The target was a phage ABA sandwich domain-containing protein from Butyrivibrio: MEILESKEQKLFARNLICVGIDRCENGDFCGRIWEPYDDQPFEFTGINDMVIHMDDLYDEWNYPQRALNERSFLRTHESTRTNIIRDDGFVEKIDRLQKMRGEIGTFIVQVKFRQHATWQGVVVWAEENKRGNFRSAMELVHLIDHAISKGLLIK

The starting design was a 68-residue minibinder: MTLREFLKEMERLLKEEGLSEEQGEEFFQEFLRELKDYYKKYGKPSLEDTSRETLRDFVKEMKKRFLR

Computed backbone of the complex, before any changes:
Amino acid sequence: MEILESKEQKLFARNLICVGIDRCENGDFCGRIWEPYDDQPFEFTGINDMVIHMDDLYDEWNYPQRALNERSFLRTHESTRTNIIRDDGFVEKIDRLQKMRGEIGTFIVQVKFRQHATWQGVVVWAEENKRGNFRSAMELVHLIDHAISKGLLIK
Amino acid sequence: MTLREFLKEMERLLKEEGLSEEQGEEFFQEFLRELKDYYKKYGKPSLEDTSRETLRDFVKEMKKRFLR
């Protein structure tokens, strides 16, 4: 028999995002996005609004950098090592971010790479303390949908 | 359509158009941006107003833009 210590799944990244799902409207999710550099959450209506806003944030921060291979649909900066600014209060902001909760589900998202015009990273379902990996934004959306939709009828 | 229906239909249409899983995942975000721009322009706020035929047209248009 193995005794497993239950550990809080925490993520640490300067581009960490907390996605709170607050309700289902017309069969789609609505909620809020918290990020480290703005005290006001972004309210999204629908999963496309969520995904596009997250990608816009990553572009604003230029982190993670978009891959610059021959099939990139958008060119990013010519710099090979452009990063978001250093912030000495960063750790406290990341800790506060992970305490935010949506009304029906909360997903702490770290996008590590933006290769092949999409995302790769790690997500934590805060309420269940479960970690998952995703290799695309589409896969992340599937993970959120499956986590929230169990036992619910989506109209 | 619902989000669940949207995801299933998108995967089906990508396969019908001969797109690999990788290509479909690459097109997903650009497709969502096009859809968001379309909704903003015509005042349609959600997937509720998206028909399967509209989705098919978008997938075919994306294929033309990014594979040719």

The site centered on two helical stretches of the target, Ile47 to Asp56 and Ala137 to Ser149, bordered by segments around Gly27 and Thr118. The binder faced it mainly with its first two helices. All structures and outcomes here were computed predictions, not laboratory results. Each mutant was built on and compared with the baseline, the best design up to that point.

The mutant M1G/E11Q/E22N/R33Q was predicted to bind far less tightly than the starting baseline. Binder Met1 had only grazed target Asn26, but Glu11 and Glu22 had hydrogen-bonded to target His142 and His116, and Arg33 had formed salt bridges with Asp55 and Asp56. No reliable complex emerged, and no single replacement could be blamed.

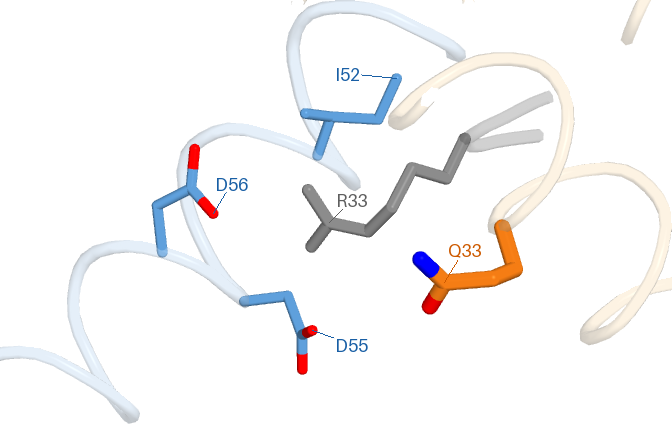
R33Q near target Ile52, Asp55 and Asp56, with the old side chain gray, the new one orange and target residues blue. Here and below, any dashes link polar atoms that lie close in one sampled model; the discussion ignores those that don't recur across predictions.

The binder bearing R33K was expected to stick less well than the baseline. In the second helix, Arg33 had lain against target Ile52 while pairing with the aspartates. Lysine kept the charge but held no stable contact, although binder Glu25 gained some. Arginine's longer reach and broad guanidinium group probably suited this acidic patch better.

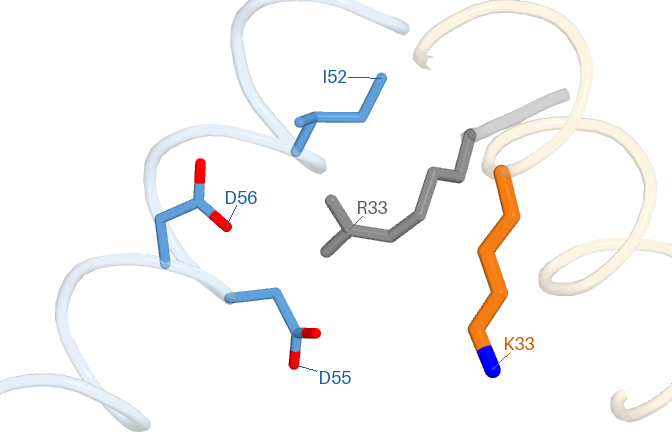
R33K beside target Ile52, Asp55 and Asp56.

With L3S/L32F/R33Q/F66H, predicted binding fell sharply. Binder Leu3 had nestled among target Phe29, Ile47 and Val141, and Leu32 against Val51 and Ile52, whereas Phe66 had no lasting target contact. Altering both leucines along with Arg33 left the binder's placement uncertain and the individual effects inseparable.

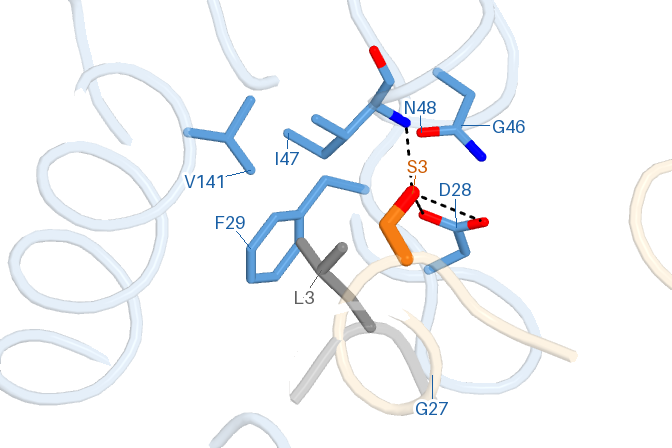
L3S among target Gly27, Asp28, Phe29, Ile47 and Val141.

For Q29A, the prediction was reduced binding. From the second helix, Gln29 had hydrogen-bonded to target Asp55 and Thr118 and rested against Trp119 and Ala137. The mutant had no dependable docked structure, perhaps because a methyl group was too short to fill this space.

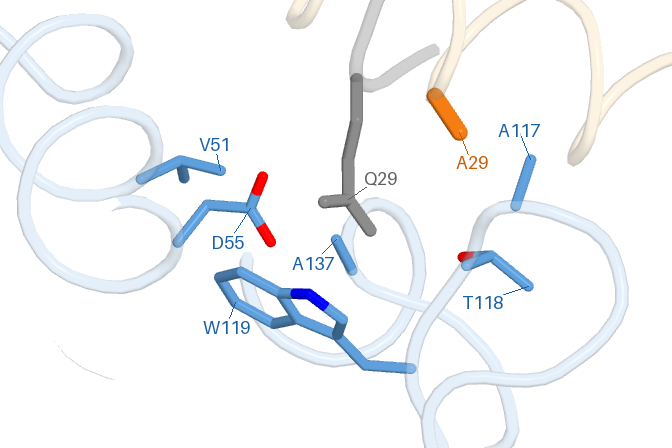
Q29A near target Asp55, Thr118, Trp119 and Ala137.

Taken alone, L3K was modelled as binding much less tightly. Leu3, at the start of the first helix, had made a backbone hydrogen bond to target Gly27 and fitted against Phe29, Ile47 and Val141. The lysine mutant could not be placed reliably. Burying a charge among these nonpolar groups was probably costly, even with Asp28 and Asp145 nearby.

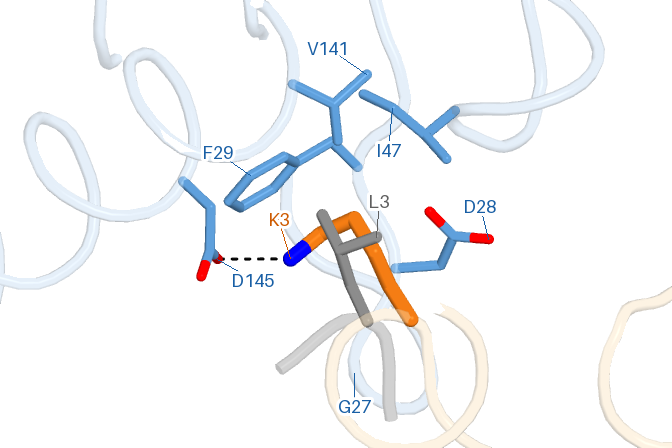
L3K among target Asp28, Phe29, Ile47, Val141 and Asp145.

L7S/L32Q/E48Y/F66W weakened the predicted hold on the target. Binder Leu7 had contacted target Val141 and His142, Leu32 had covered Val51 and Ile52, and Glu48 had hydrogen-bonded to Asn26. No clear binding geometry remained. Making the leucines polar was a plausible cause, though it was not isolated.

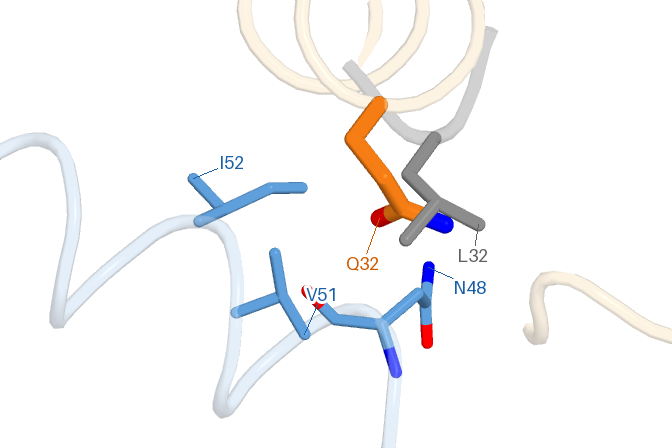
L32Q facing target Asn48, Val51 and Ile52.

The binder carrying F27N was computed to stick less well. Phe27, in the second helix, had leaned on target Phe73, whereas asparagine found no consistent partner. A small polar amide was presumably a poor substitute for an aromatic ring there.

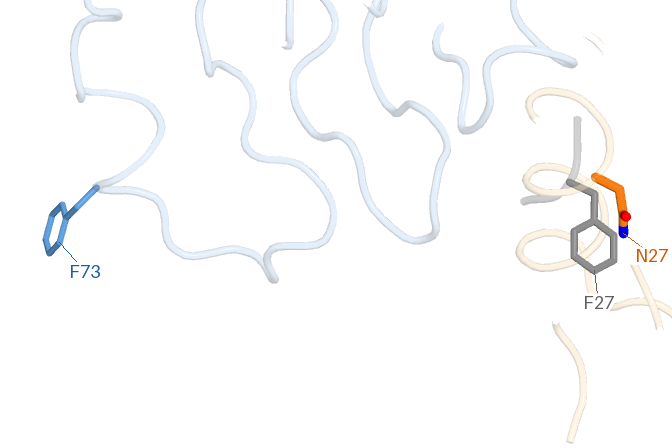
F27N near target Phe73.

With M1A, predicted binding went down. The binder's N-terminal methionine had brushed target Asn26, and alanine brushed Gly27 instead. Elsewhere, binder Gln29 lost its packing against Thr118, and Glu48 its hydrogen bond to Asn26. The faint contacts at position 1 did not themselves explain the decline.

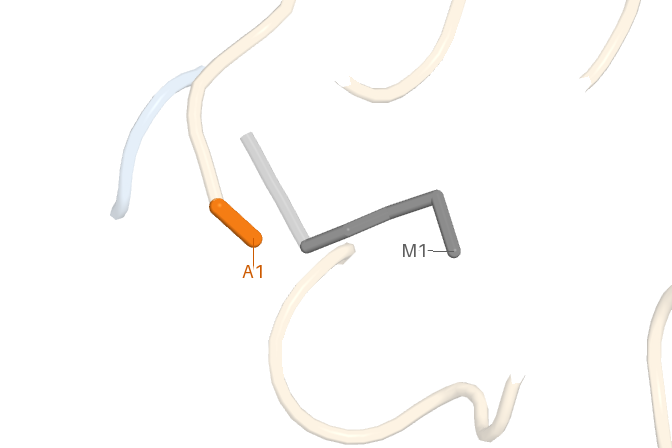
M1A, with no target residue close enough to be drawn.

R33Q, now on its own, was predicted to reduce binding. Neutral glutamine could not reproduce the salt bridges to target Asp55 and Asp56, and no trustworthy complex was obtained. Together with R33K, this suggested that both the charge and the shape of arginine mattered.

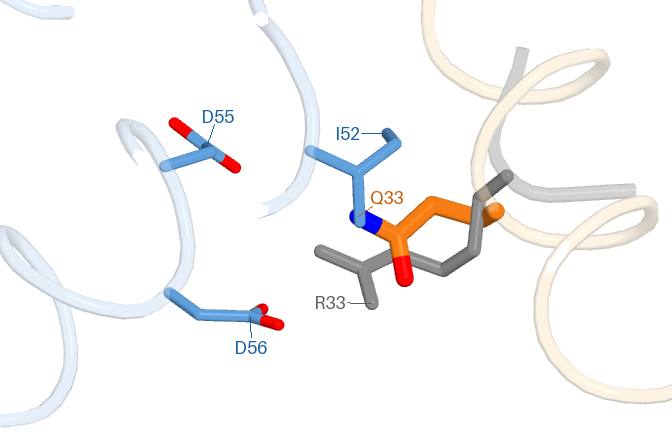
R33Q laid onto the earlier design's pose, beside target Ile52, Asp55 and Asp56.

The M1Q mutant was likely, by prediction, to bind less tightly. Like alanine, glutamine only skimmed target Gly27. Binder Glu25, Leu32 and Ser46 picked up contacts, while Gln29 lost those with target Thr118 and Trp119. Why a terminal replacement should have this effect remained unclear.

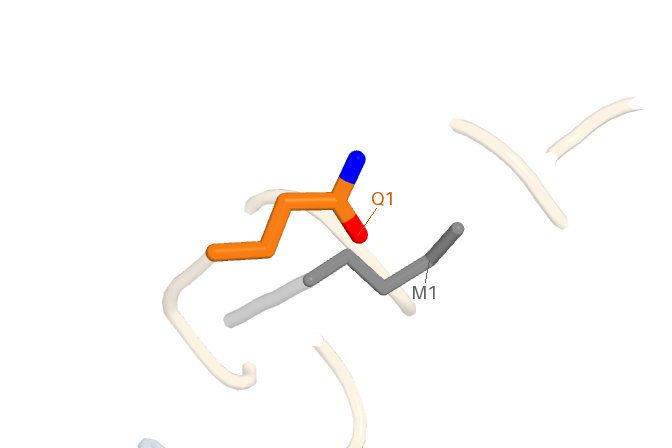
M1Q, with the old binder laid onto the new pose and no target residue near enough to draw.

F28L made the modelled association far weaker. Phe28, in the second helix, had covered target Ala137, Met138 and Val141, and the mutant lacked a well-defined bound position. Since leucine is also hydrophobic, the size and flat shape of the ring were probably what this surface required.

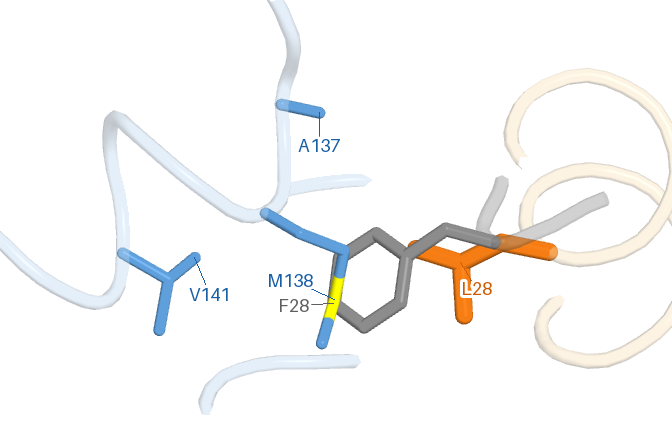
F28L against target Ala137, Met138 and Val141.

The binder bearing L7A was predicted to stick much worse than the baseline. Leu7 had extended from the first helix to target Val141 and His142. With alanine, no reliable arrangement was found, suggesting that shortening the side chain had left a gap beside the same valine that binder Leu3 and Phe28 touched.

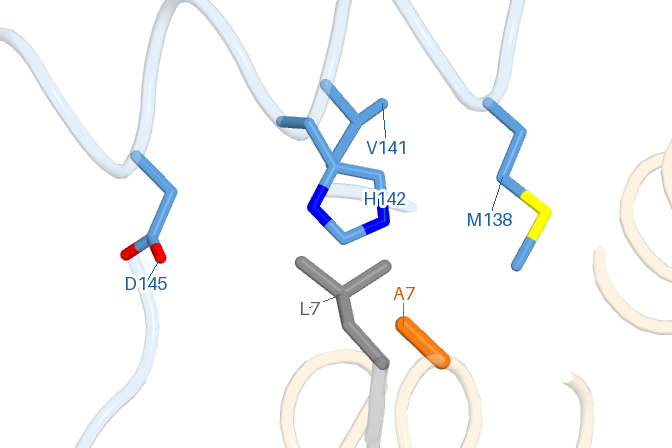
L7A laid onto the earlier design's pose, near target Met138, Val141, His142 and Asp145.

With E11K/E25M/E48D/F66L, computed binding declined. The binder's glutamates had met target Met138 and His142 (Glu11), Ser136 (Glu25) and Asn26 (Glu48). The mutant's docking was uncertain, so the charge reversal at position 11 could not be separated from the other replacements.

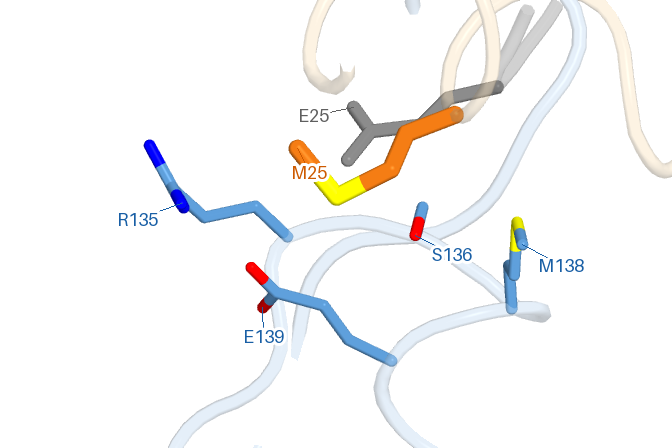
E25M near target Arg135, Ser136, Met138 and Glu139.

For R4K, the prediction was enhanced binding, and this mutant became the baseline. In the first helix, Arg4 had formed a salt bridge with target Asp145. Lysine preserved it, settled against that aspartate and added a hydrogen bond to Ser149, so its slimmer tip may have fitted better. Elsewhere, binder Glu25, Leu35 and Lys36 gained contacts, while Gln29 withdrew from target Thr118 and Trp119.

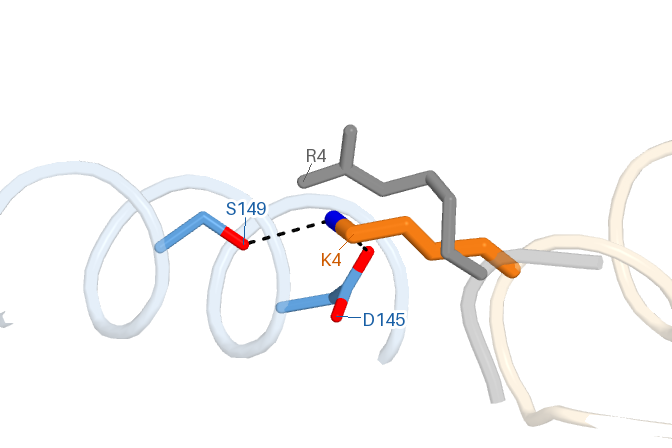
R4K beside target Asp145 and Ser149.

Added to R4K, E26W was expected to bind more tightly and was carried forward. Both glutamate and tryptophan at this second-helix position lay against target Ala117. The broad indole ring may have covered that nonpolar residue better, but the unchanged partner left the gain largely unexplained.

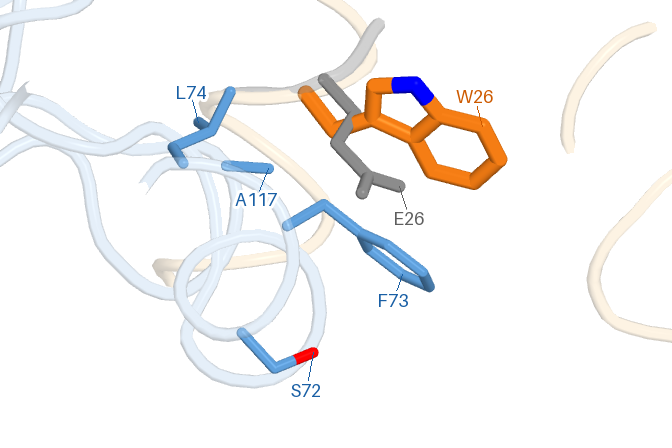
E26W near target Ser72, Phe73, Leu74 and Ala117.

E48A left predicted binding about as before, and the R4K/E26W baseline stayed. In this binder loop, alanine still touched target Asn26 but lost glutamate's hydrogen bond to it. That bond apparently contributed little, as is common when water competes for polar groups.

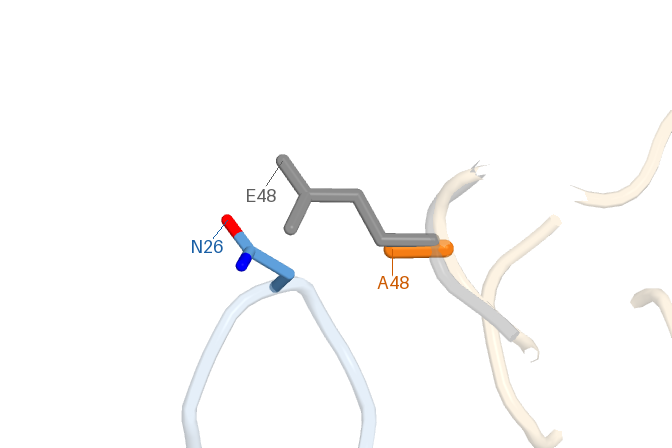
E48A beside target Asn26.

The binder bearing Q29M was computed to stick better, making R4K/E26W/Q29M the baseline. Gln29 had by then retained only its contact with target Ala137, whereas methionine reached Val51, Asp55 and Trp119. Binder Glu25 also shifted its hydrogen bonding to Ser136. Considered alongside Q29A, this suggested that the pocket favored a long side chain, preferably a nonpolar one.

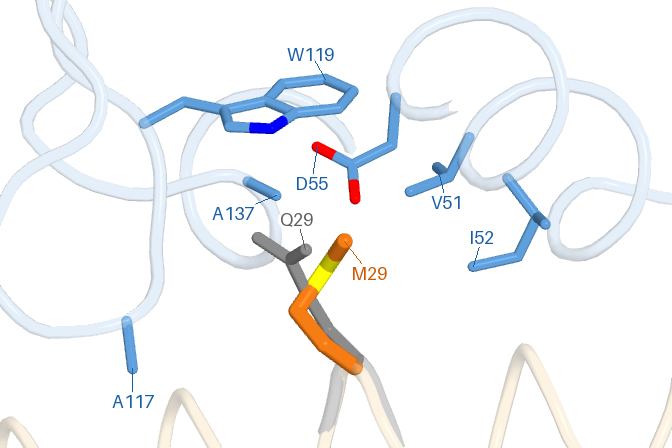
Q29M among target Val51, Asp55, Trp119 and Ala137.

With E11D/F28H/L35V/K36L, predicted binding dropped steeply. Binder Glu11 had hydrogen-bonded to target His142, Phe28 had covered Ala137 and Met138, Leu35 had touched Asn48, and Lys36 had paired with Asp49 beside Ile52. No convincing complex resulted. The earlier F28L outcome made the loss of phenylalanine a suspect, without establishing it as the cause.

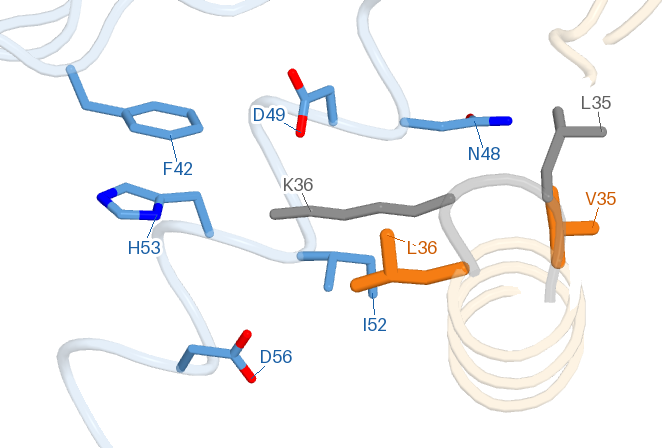
K36L and L35V near target Asn48, Asp49, Ile52 and His53.

The E25D/K36Y/Y39K/P45G mutant was predicted to bind more tightly and became the baseline. Binder Asp25 kept the hydrogen bond to target Ser136 but gave up the one to Thr118 and the contact with Met138. Tyr36 lay against Asp49 and Ile52 without lysine's salt bridge. Lys39, replacing a tyrosine that had no steady partner, now paired with Asp49 and hydrogen-bonded to Thr45, while binder Gly45 grazed Asn48. Moving the positive charge about one helical turn may have helped, but no replacement could be credited alone.

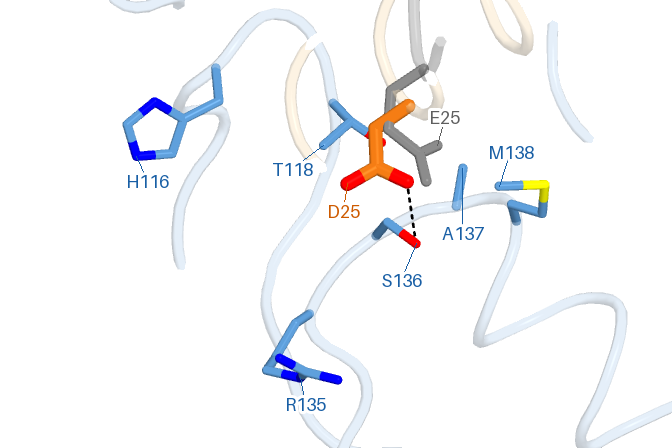
E25D near target Thr118, Ser136 and Met138.

The best design overall, R4K/E25D/E26W/Q29M/K36Y/Y39K/P45G, had a confidently modelled interface and was predicted to bind far better than the start: MTLKEFLKEMERLLKEEGLSEEQGDWFFMEFLRELYDYKKKYGKGSLEDTSRETLRDFVKEMKKRFLR

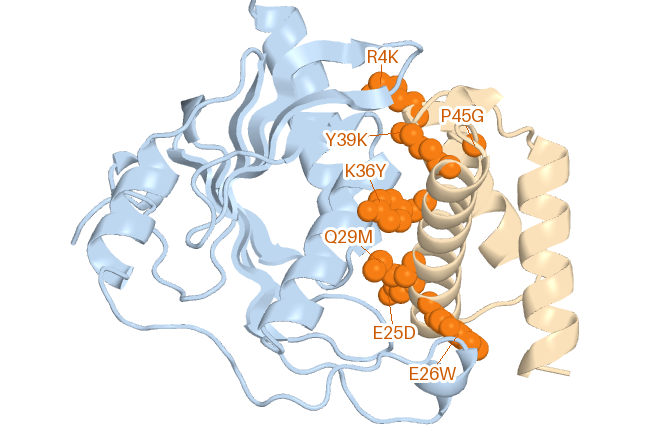
The final complex, with the target pale blue, the binder pale orange and side chains differing from the start as orange spheres.

For this target, the predictions favored a hydrophobic center, with binder Leu3, Leu7 and Phe28 gathered around target Val141, and long, nonpolar Met29 reaching Val51 and Trp119. They also favored aromatic residues at binder positions 26 and 27. Leu32 remained against target Val51 and Ile52, though it was never replaced alone.

Around that center, the predictions favored positive side chains matched to target aspartates: lysine at position 4 for Asp145 and arginine at 33 for Asp55 and Asp56. Lys39 facing Asp49 was supported only in combination with Asp25, Tyr36 and Gly45, and the hydrogen bond from Glu48 appeared dispensable. The replacements to avoid, by prediction, were a charge at position 3, smaller side chains at 7, 27, 28 or 29, lysine or glutamine at 33 and, for unclear reasons, alanine or glutamine in place of Met1.